The target is a DUF4279 domain-containing protein from the Burkholderiaceae. Its binding site centres on an exposed β-strand near the C-terminus and extends over the adjoining sheet, a helix and several loops, mixing hydrophobic side chains with charges of both signs.

Target sequence: MTNHPLAYATFHVMGNAVVPMFWTEYFSLSPDTAIAKGEPFVTPSGRLAGPGRVGLWGSSSKRFIHSNDLTPHLRFLVQRLNLARVDLPQVVAEKEVKLRFFCYWNTRSGDRVTDIPQDIRTMMEALGGTIEIDEYRD

Starting design, a 77-residue minibinder: MEIKVRRRPSLEKLEKVLDSLKERLVKEGLVDDEDDIEDWDFSGPASELNVFVKHGGAGQTYTFSDEEFDELIEEVQ

This is the structural model for those sequences.
């Protein structure tokens, strides 16, 4: 039986200079999505595809957090990836990548408002990253 | 900080778009009519639509640009 989530988030490292193995080792965590620009990659179904047009390293909260609100998903990712680590801004600049929270949000009939914590907004701004919302309706 | 919001179609309309995408893939000879779309997402740096199709027990990903997606949205009224 398929559940349709109302909220989840994915943390992305993206850009032409992404080397997925570097970020896997840096975060000590296997990604859900790993694409290196110009190289073949493996899809979630195990099929070889490519070449990648843009690099991407992605880790999702979807399978771990079951909240209908974004805050628990975002806090999980911040903690899991230890995004408050003091060296991250320098590594991001040196590796020439961009950081993004990519948020899935179902607003149902438009009666649900996203709940993105101020401290997470401030953290992403300091990292030069973005927070983006992909909004769906029933 | 400015939070960018991209509004997608309703889930019902998205299902119709996915049916139209499958029809296009069949016409192009990339999948068979009996194949099913297993999953989809708008992941990736440009937020393109990825569609996952299982064909003969093997999975394949098809990526569609925002322009292609917008065209399909217009077609499925």
């Amino acid at each position: 039986m398929t559940n349709h989530p109302l909220a989840y988030a994915t943390f992305h490292v993206m850009g032409n200079a992404v080397v997925p193995m570097f970020w896997t080792e840096y975060f000590s965590l296997s990604p859900d999505t790993a694409i290196a620009k110009g190289e073949p990659f493996v899809t979630p179904s195990g099929r070889l595809a490519g070449p990648g047009r843009v690099g991407l390293w992605g880790s999702s909260s979807k399978r771990f957090i079951h909240s209908n609100d974004l805050t628990p998903h975002l806090r999980f990712l911040v903690q899991r990836l230890n995004l408050a680590r003091v060296d991250l801004p320098q590594v991001v600049a040196e590796k020439e990548v961009k950081l993004r929270f990519f948020c899935y949000w179902n607003t149902r009939s438009g009666d649900r408002v996203t709940d993105i914590p101020q401290d997470i907004r401030t953290m992403m701004e300091a990292l030069g990253g973005t927070i983006e919302i992909d909004e769906y309706r029933d | 900080m400015e939070i960018k919001v991209r509004r997608r179609p309703s889930l019902e309309k998205l299902e119709k778009v996915l049916d139209s995408l499958k029809e296009r893939l069949v016409k192009e000879g990339l999948v068979d009519d009996e194949d099913d779309i297993e999953d989809w997402d708008f992941s990736g740096p440009a937020s393109e639509l990825n569609v996952f199709v299982k064909h003969g027990g093997a999975g394949q990903t098809y990526t569609f640009s925002d322009e292609e997606f917008d065209e399909l949205i217009e077609e499925v009224q």

Every structure and outcome described here is computed, and none rests on a binding measurement.

In the starting model, the binder's first strand pairs with the target's exposed strand, with binder Lys4, Arg6 and the loop residue Arg8 making backbone hydrogen bonds along target Ile131, Ile133 and Glu135. Binder Leu11, Trp40 and Phe42 gather around target Tyr136. The binder's central loop reaches target Arg53, Val54, Leu56 and Arg100, while its later strands meet target Thr43, Pro44 and Arg47. Each round applies one or more swaps to the best design so far and is judged against that design.

The first round makes Glu48Asp, which is computed to be neutral. In the binder's central loop, aspartate keeps the salt bridge that glutamate makes with target Arg53, so either length of acid appears to serve. Binder Phe52 also gains contact with target Ser45, but the swap is not kept.

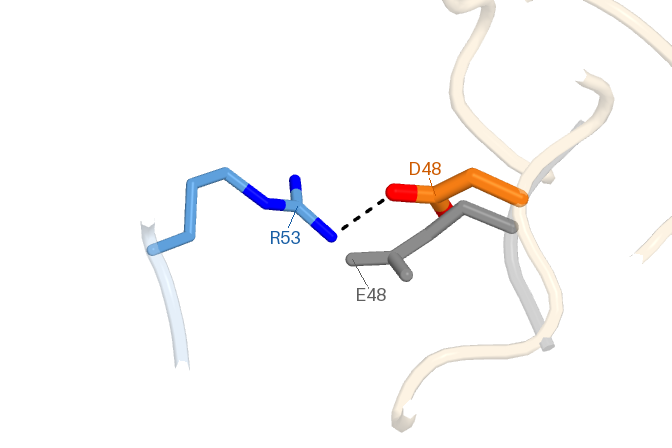
Glu48Asp beside target Arg53, with the old side chain in gray, the new one in orange and the target in blue. In every panel, a dashed line is a polar contact in that particular model; a bond that most other predictions lack is treated as absent in the text.

Leu11Lys with Tyr62Arg performs about as well in silico as the starting design, which stays. Leu11, in the binder's first helix, rests against target Tyr136 and forms a backbone hydrogen bond with target Arg137, whereas lysine only grazes target Arg137 and Asp138. Binder Trp40 also loses its contact with Tyr136, and strand position 62 has no stable partner before or after. The contacts do not explain why these losses cost so little.

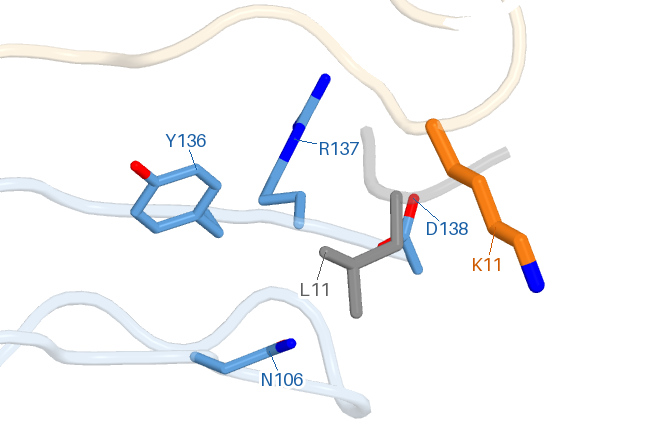
Leu11Lys with target Asn106, Tyr136, Arg137 and Asp138.

The next round, Arg8Phe, is predicted to bind worse and is discarded. Binder Arg8 lies along target Asp134, Glu135 and Tyr136, forming a salt bridge with Asp134 and hydrogen bonds to target Glu135 and Arg137. The variant cannot be placed reliably on the target. Phenylalanine cannot replace the charge pairing, which plausibly secures the end of the paired strands.

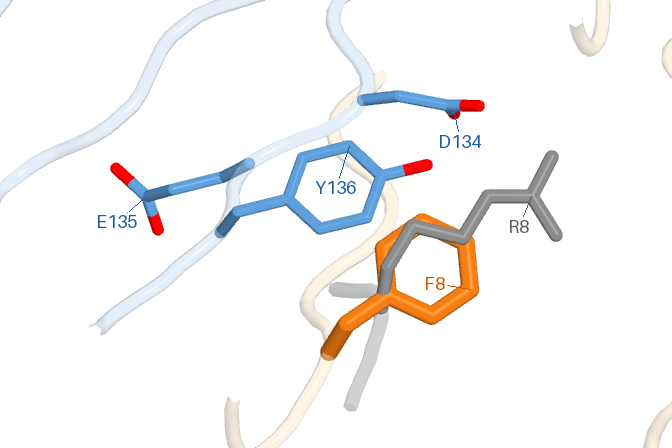
Arg8Phe with target Asp134, Glu135 and Tyr136.

Glu2Tyr leaves the prediction essentially unchanged and is not adopted. Glutamate in the binder's N-terminal loop has no lasting contact, and tyrosine merely brushes target Ile131, suggesting that this position contributes little.

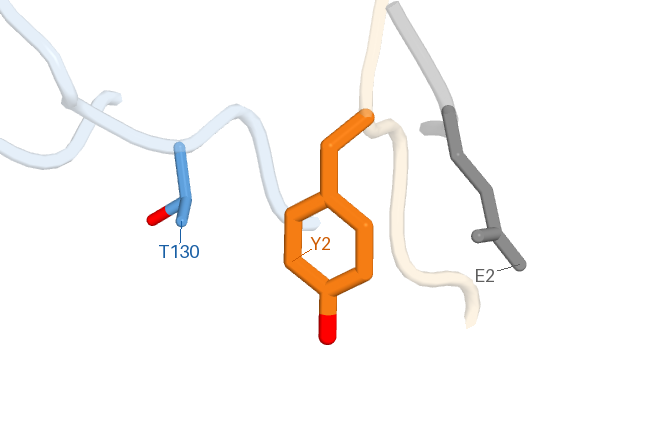
Glu2Tyr near target Thr130.

Combining Arg6Leu with Arg8Tyr gives a design that is far inferior by the score, and both swaps are dropped. Binder Arg6 ordinarily pairs through its backbone with target Ile133 and Glu135, but no dependable complex emerges for the variant. An aromatic ring at position 8 again removes the charge that complements target Asp134. The leucine may add to the damage, although its share cannot be separated.

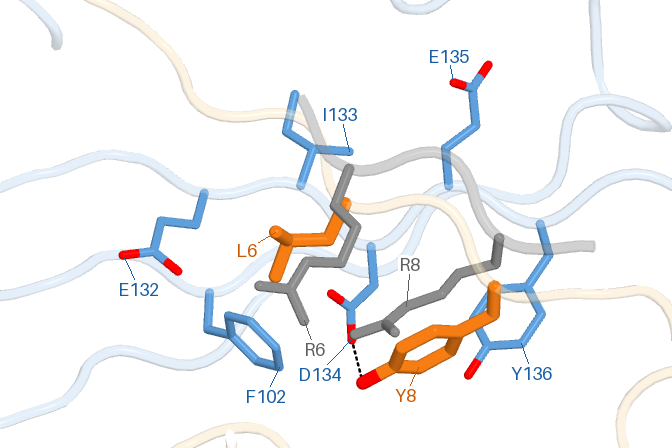
Arg8Tyr and Arg6Leu with target Phe102 and the strand from Glu132 to Tyr136.

Ser10Trp with Phe42Leu underperforms in silico and is set aside. Both are binder loop positions, with Ser10 at the fringe of target Arg137 and Asp138, and Phe42 against target Tyr136. The variant's placement is uncertain, so either crowding by tryptophan or loss of the aromatic contact could be responsible.

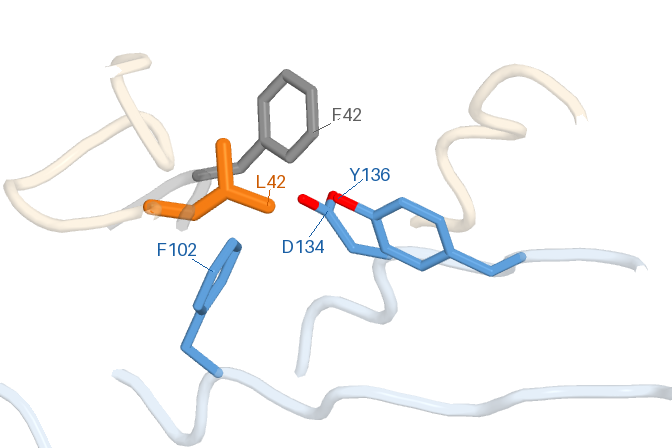
Phe42Leu with target Phe102, Asp134 and Tyr136.

In the following round, Phe42Met and Pro45Gly are together predicted to bind about as well as the best design so far, which stands. Methionine gives up the contact with target Tyr136. Glycine only skims target Ile35 and Leu56, where proline sits against target Val54 and Leu56. New contacts may compensate, as binder Glu38 forms a salt bridge with target Arg47, binder Asp39 hydrogen-bonds to target Ser45, and binder Phe52 meets target Thr43. That Phe42 can be replaced here casts some suspicion on the tryptophan of the previous round.

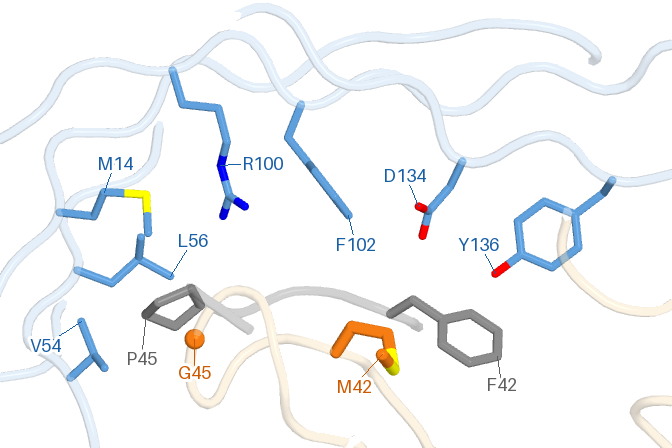
Pro45Gly and Phe42Met among target residues including Val54, Leu56, Phe102 and Tyr136.

Ile3Arg with Gly59Glu is computed to be unfavorable and is not retained. Binder Ile3, just before the first strand, occupies a patch formed by target Ile116, Arg121, Ile131 and Ile133. Binder Gly59, in the fourth strand, hydrogen-bonds through its backbone to target Arg47. The variant has no well-defined binding mode. Arginine would bring a positive charge among the isoleucines and close to Arg121, a plausible penalty, but replacing the glycine may also matter.

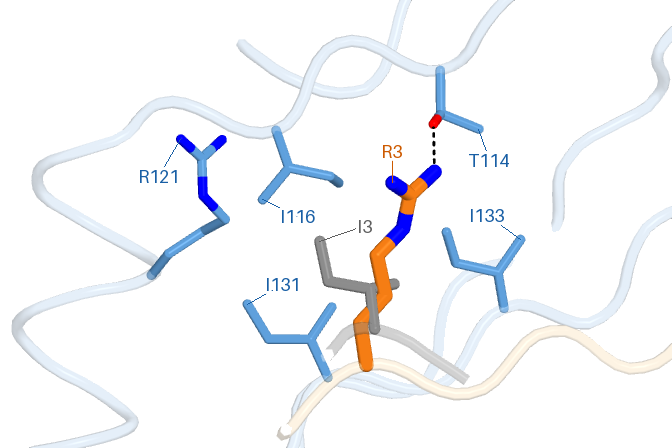
Ile3Arg with target Thr114, Ile116, Arg121, Ile131 and Ile133.

Pairing Ile3Met with Arg8Phe yields a design predicted to bind worse, so it too is dropped. The model cannot settle on an arrangement, leaving it unclear whether methionine fills the target's isoleucine patch. Arg8Phe is unfavorable alone, so losing the salt bridge to target Asp134 could suffice as an explanation.

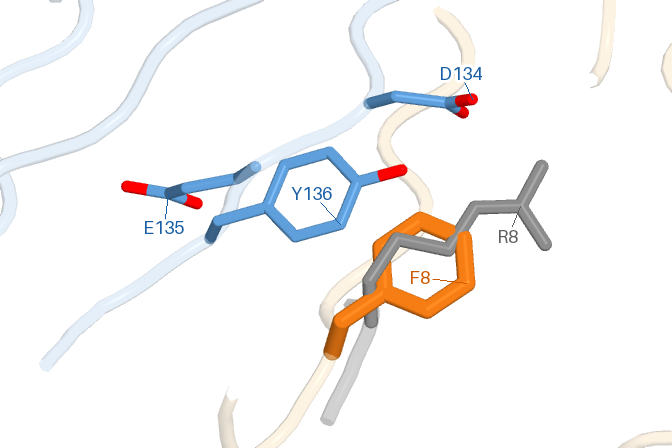
Arg8Phe beside target Asp134, Glu135 and Tyr136.

Lys4Glu with Leu11Phe comes out level by the score and is not carried forward. Binder position 4 keeps its backbone hydrogen bonds to target Ile131 and Ile133, but now places a negative charge near target Glu132. Phenylalanine at position 11 contacts target His4, Tyr136 and Asp138 without leucine's backbone bond to Arg137, and binder Glu38 gains a salt bridge to target Arg47. Gains and penalties may cancel.

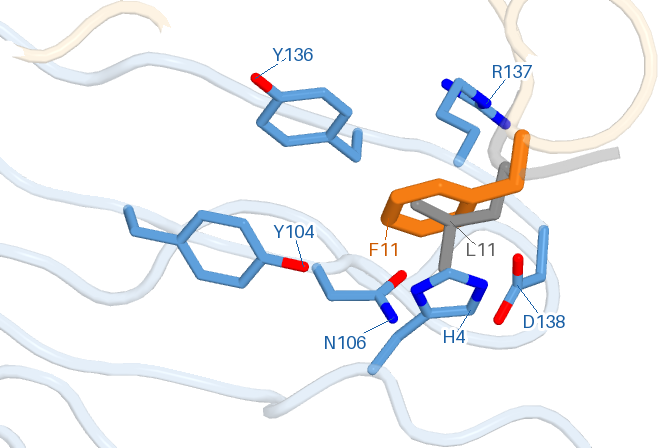
Leu11Phe with target His4, Tyr104, Asn106 and Tyr136 to Asp138.

Val5Thr and Phe52Trp together make no appreciable difference in silico, and neither is kept. Threonine resembles valine in shape and preserves the first strand's contacts with target Ile133 and Glu135. In the binder's third strand, tryptophan lies against target Arg47 where phenylalanine meets target Pro44, apparently an even exchange.

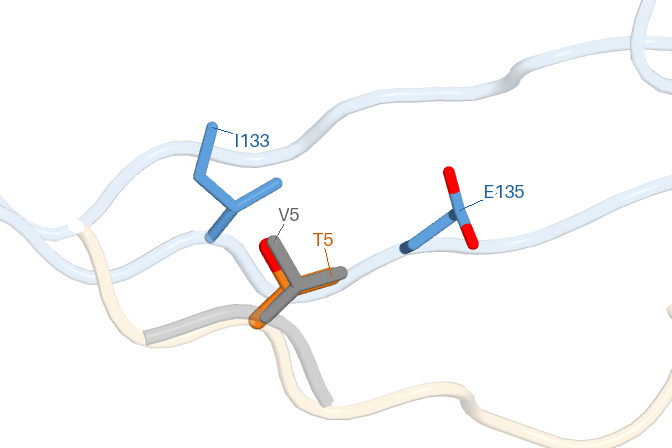
Val5Thr with target Ile133 and Glu135.

Ile3Glu is computed to be neutral, leaving isoleucine in place. Glutamate gives up the contacts with target Ile116, Ile131 and Ile133, but stays against target Arg121 and forms a salt bridge with it. Charge pairing seems to offset the lost hydrophobic contact, a compensation that the earlier arginine could not offer.

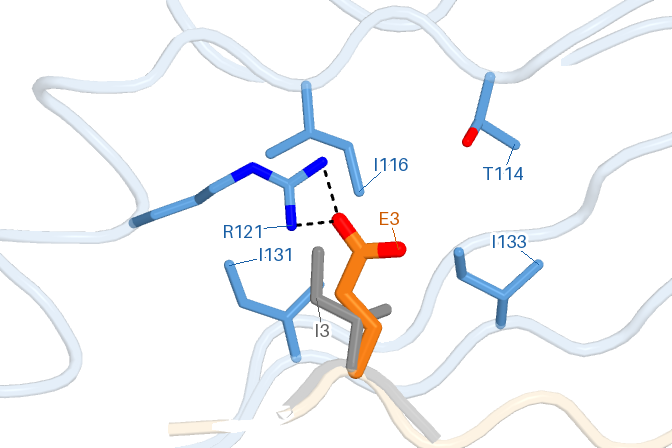
Ile3Glu with target Thr114, Ile116, Arg121, Ile131 and Ile133.

A round combining Leu11Glu and Glu48Gln underperforms in silico and is rejected. The variant cannot be positioned with confidence. Glutamate replaces a hydrophobic neighbour of target Tyr136 with an acid near target Asp138, while glutamine lacks the charge that both glutamate and aspartate at position 48 offer to target Arg53. Either change could account for the decline.

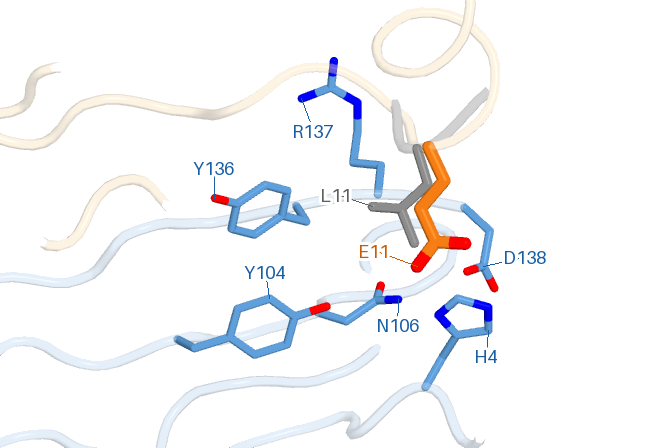
Leu11Glu, with the variant superimposed on the earlier design's pose, near target His4, Tyr104, Asn106 and Tyr136 to Asp138.

With Leu11Val, predicted binding is about the same, and the starting design remains the best design so far. The shorter side chain no longer rests on target Tyr136, but the backbone bond to target Arg137 survives. Binder Glu38 pairs with target Arg47 and binder Thr61 touches target Ala49, perhaps making up the difference.

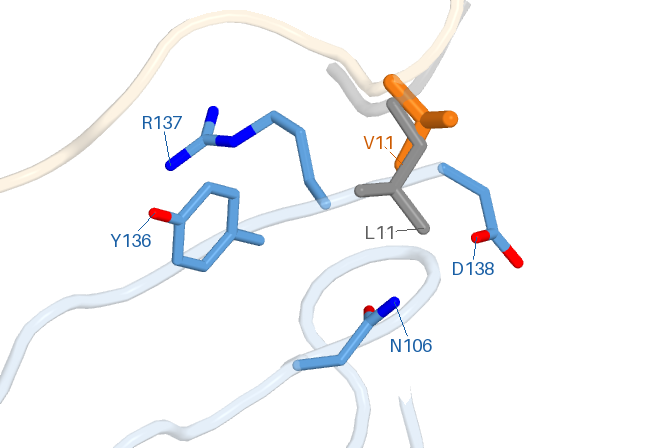
Leu11Val with target Asn106, Tyr136, Arg137 and Asp138.

Ser10Thr with Ser47Asp outperforms the starting design in silico, and both swaps are carried forward. Each replaces a loop serine that makes only marginal contact. Binder Thr10 settles against target Arg137 and Asp138, while binder Asp47 forms a salt bridge with target Arg100 and contacts target Phe102. These gains appear to outweigh any repulsion between Asp47 and nearby target Glu132, though neither swap can be credited alone.

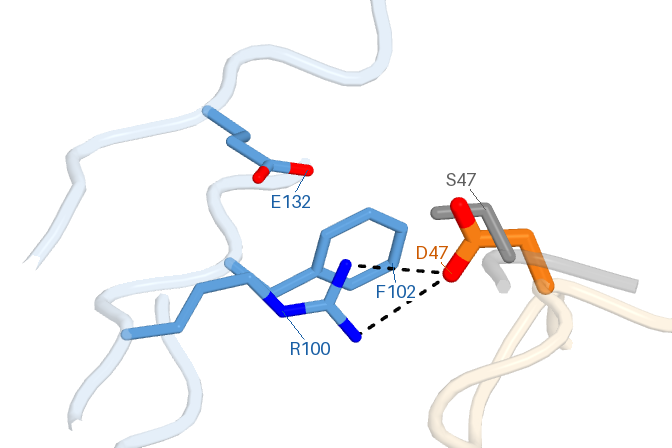
Ser47Asp with target Arg100, Phe102 and Glu132.

Added to that design, Ala46Leu is computed to be favorable and is kept. Alanine in the central loop has no consistent contact, whereas leucine reaches target Arg53 and Val54, probably burying nonpolar surface on the valine and the arginine's aliphatic stem. Elsewhere, the backbone of binder Gly59 gains a hydrogen bond to target Ser45, and binder Thr61 regains contact with target Thr43. The improvement belongs to this single swap, although part of it may be indirect.

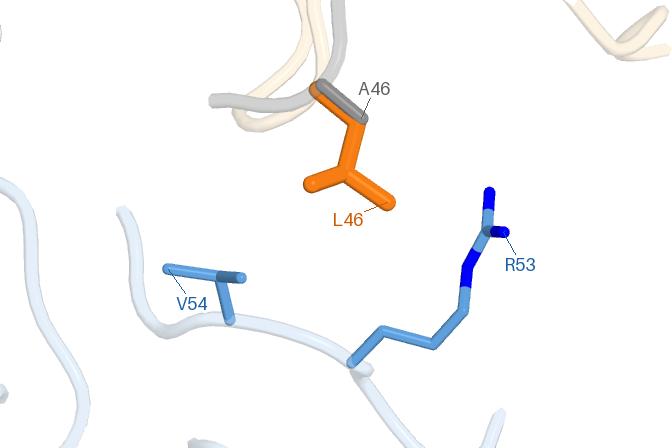
Ala46Leu with target Arg53 and Val54.

Met1Leu with Ile3Phe is predicted to bind better than the best design so far, and both are retained. In the binder's N-terminal loop, leucine keeps methionine's contacts with target Arg121 and Ile131 but loses target Met124, Glu125 and Thr130. Phenylalanine meets the same target residues as isoleucine, namely Ile116, Arg121, Ile131 and Ile133, and may cover them more fully. Binder Trp40 gains contact and a hydrogen bond with target Thr2, while binder Arg8 and Leu18 cease to lean on target Glu135 and Met1, respectively. The contributions of the two swaps remain unresolved.

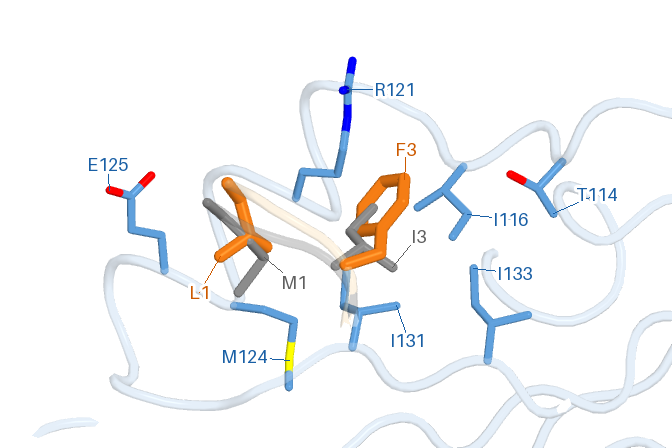
Met1Leu and Ile3Phe with target residues including Ile116, Arg121, Met124, Glu125, Ile131 and Ile133.

The best design overall thus carries Met1Leu, Ile3Phe, Ser10Thr, Ala46Leu and Ser47Asp. It is far superior to the starting design by the score, and its interface is predicted with confidence.

Final sequence: LEFKVRRRPTLEKLEKVLDSLKERLVKEGLVDDEDDIEDWDFSGPLDELNVFVKHGGAGQTYTFSDEEFDELIEEVQ

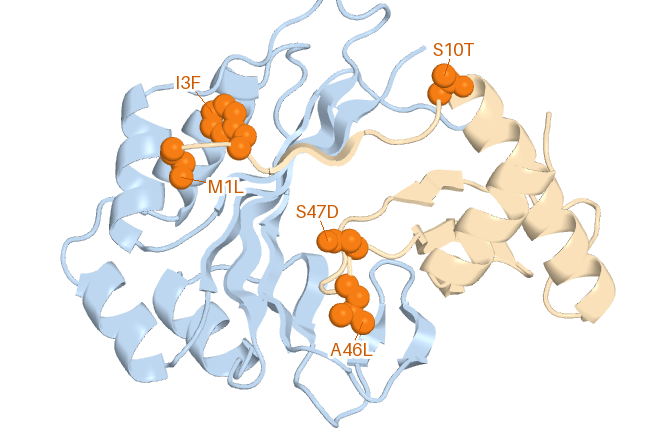
The whole final complex, with the target in pale blue, the binder in pale orange and side chains that differ from the start as orange spheres.

For this target, the predictions favor a binder whose backbone at positions 4, 6 and 8 pairs with the target strand from Ile131 to Glu135. At one end they favor hydrophobic residues, best seen in binder Leu1 and Phe3 together, against the target's isoleucine patch and Arg121. At the other they favor binder Arg8 opposite target Asp134, with hydrophobic side chains around target Tyr136, although positions 11 and 42 tolerate some variation. In the central loop, the preferred pattern is leucine at 46 against target Arg53 and Val54, an acid at 48 for target Arg53, and aspartate at 47 for target Arg100, the last tested only alongside threonine at 10.

The clearest thing to avoid is an aromatic replacement for binder Arg8, since every design carrying one is predicted to bind worse. Arginine at 3, leucine at 6, tryptophan at 10, glutamate at 11 or 59, leucine at 42 and glutamine at 48 also call for caution, though each appears only as half of an unfavorable pair. Swaps that merely preserve a contact, or trade one for another, tend to leave predicted binding where it is.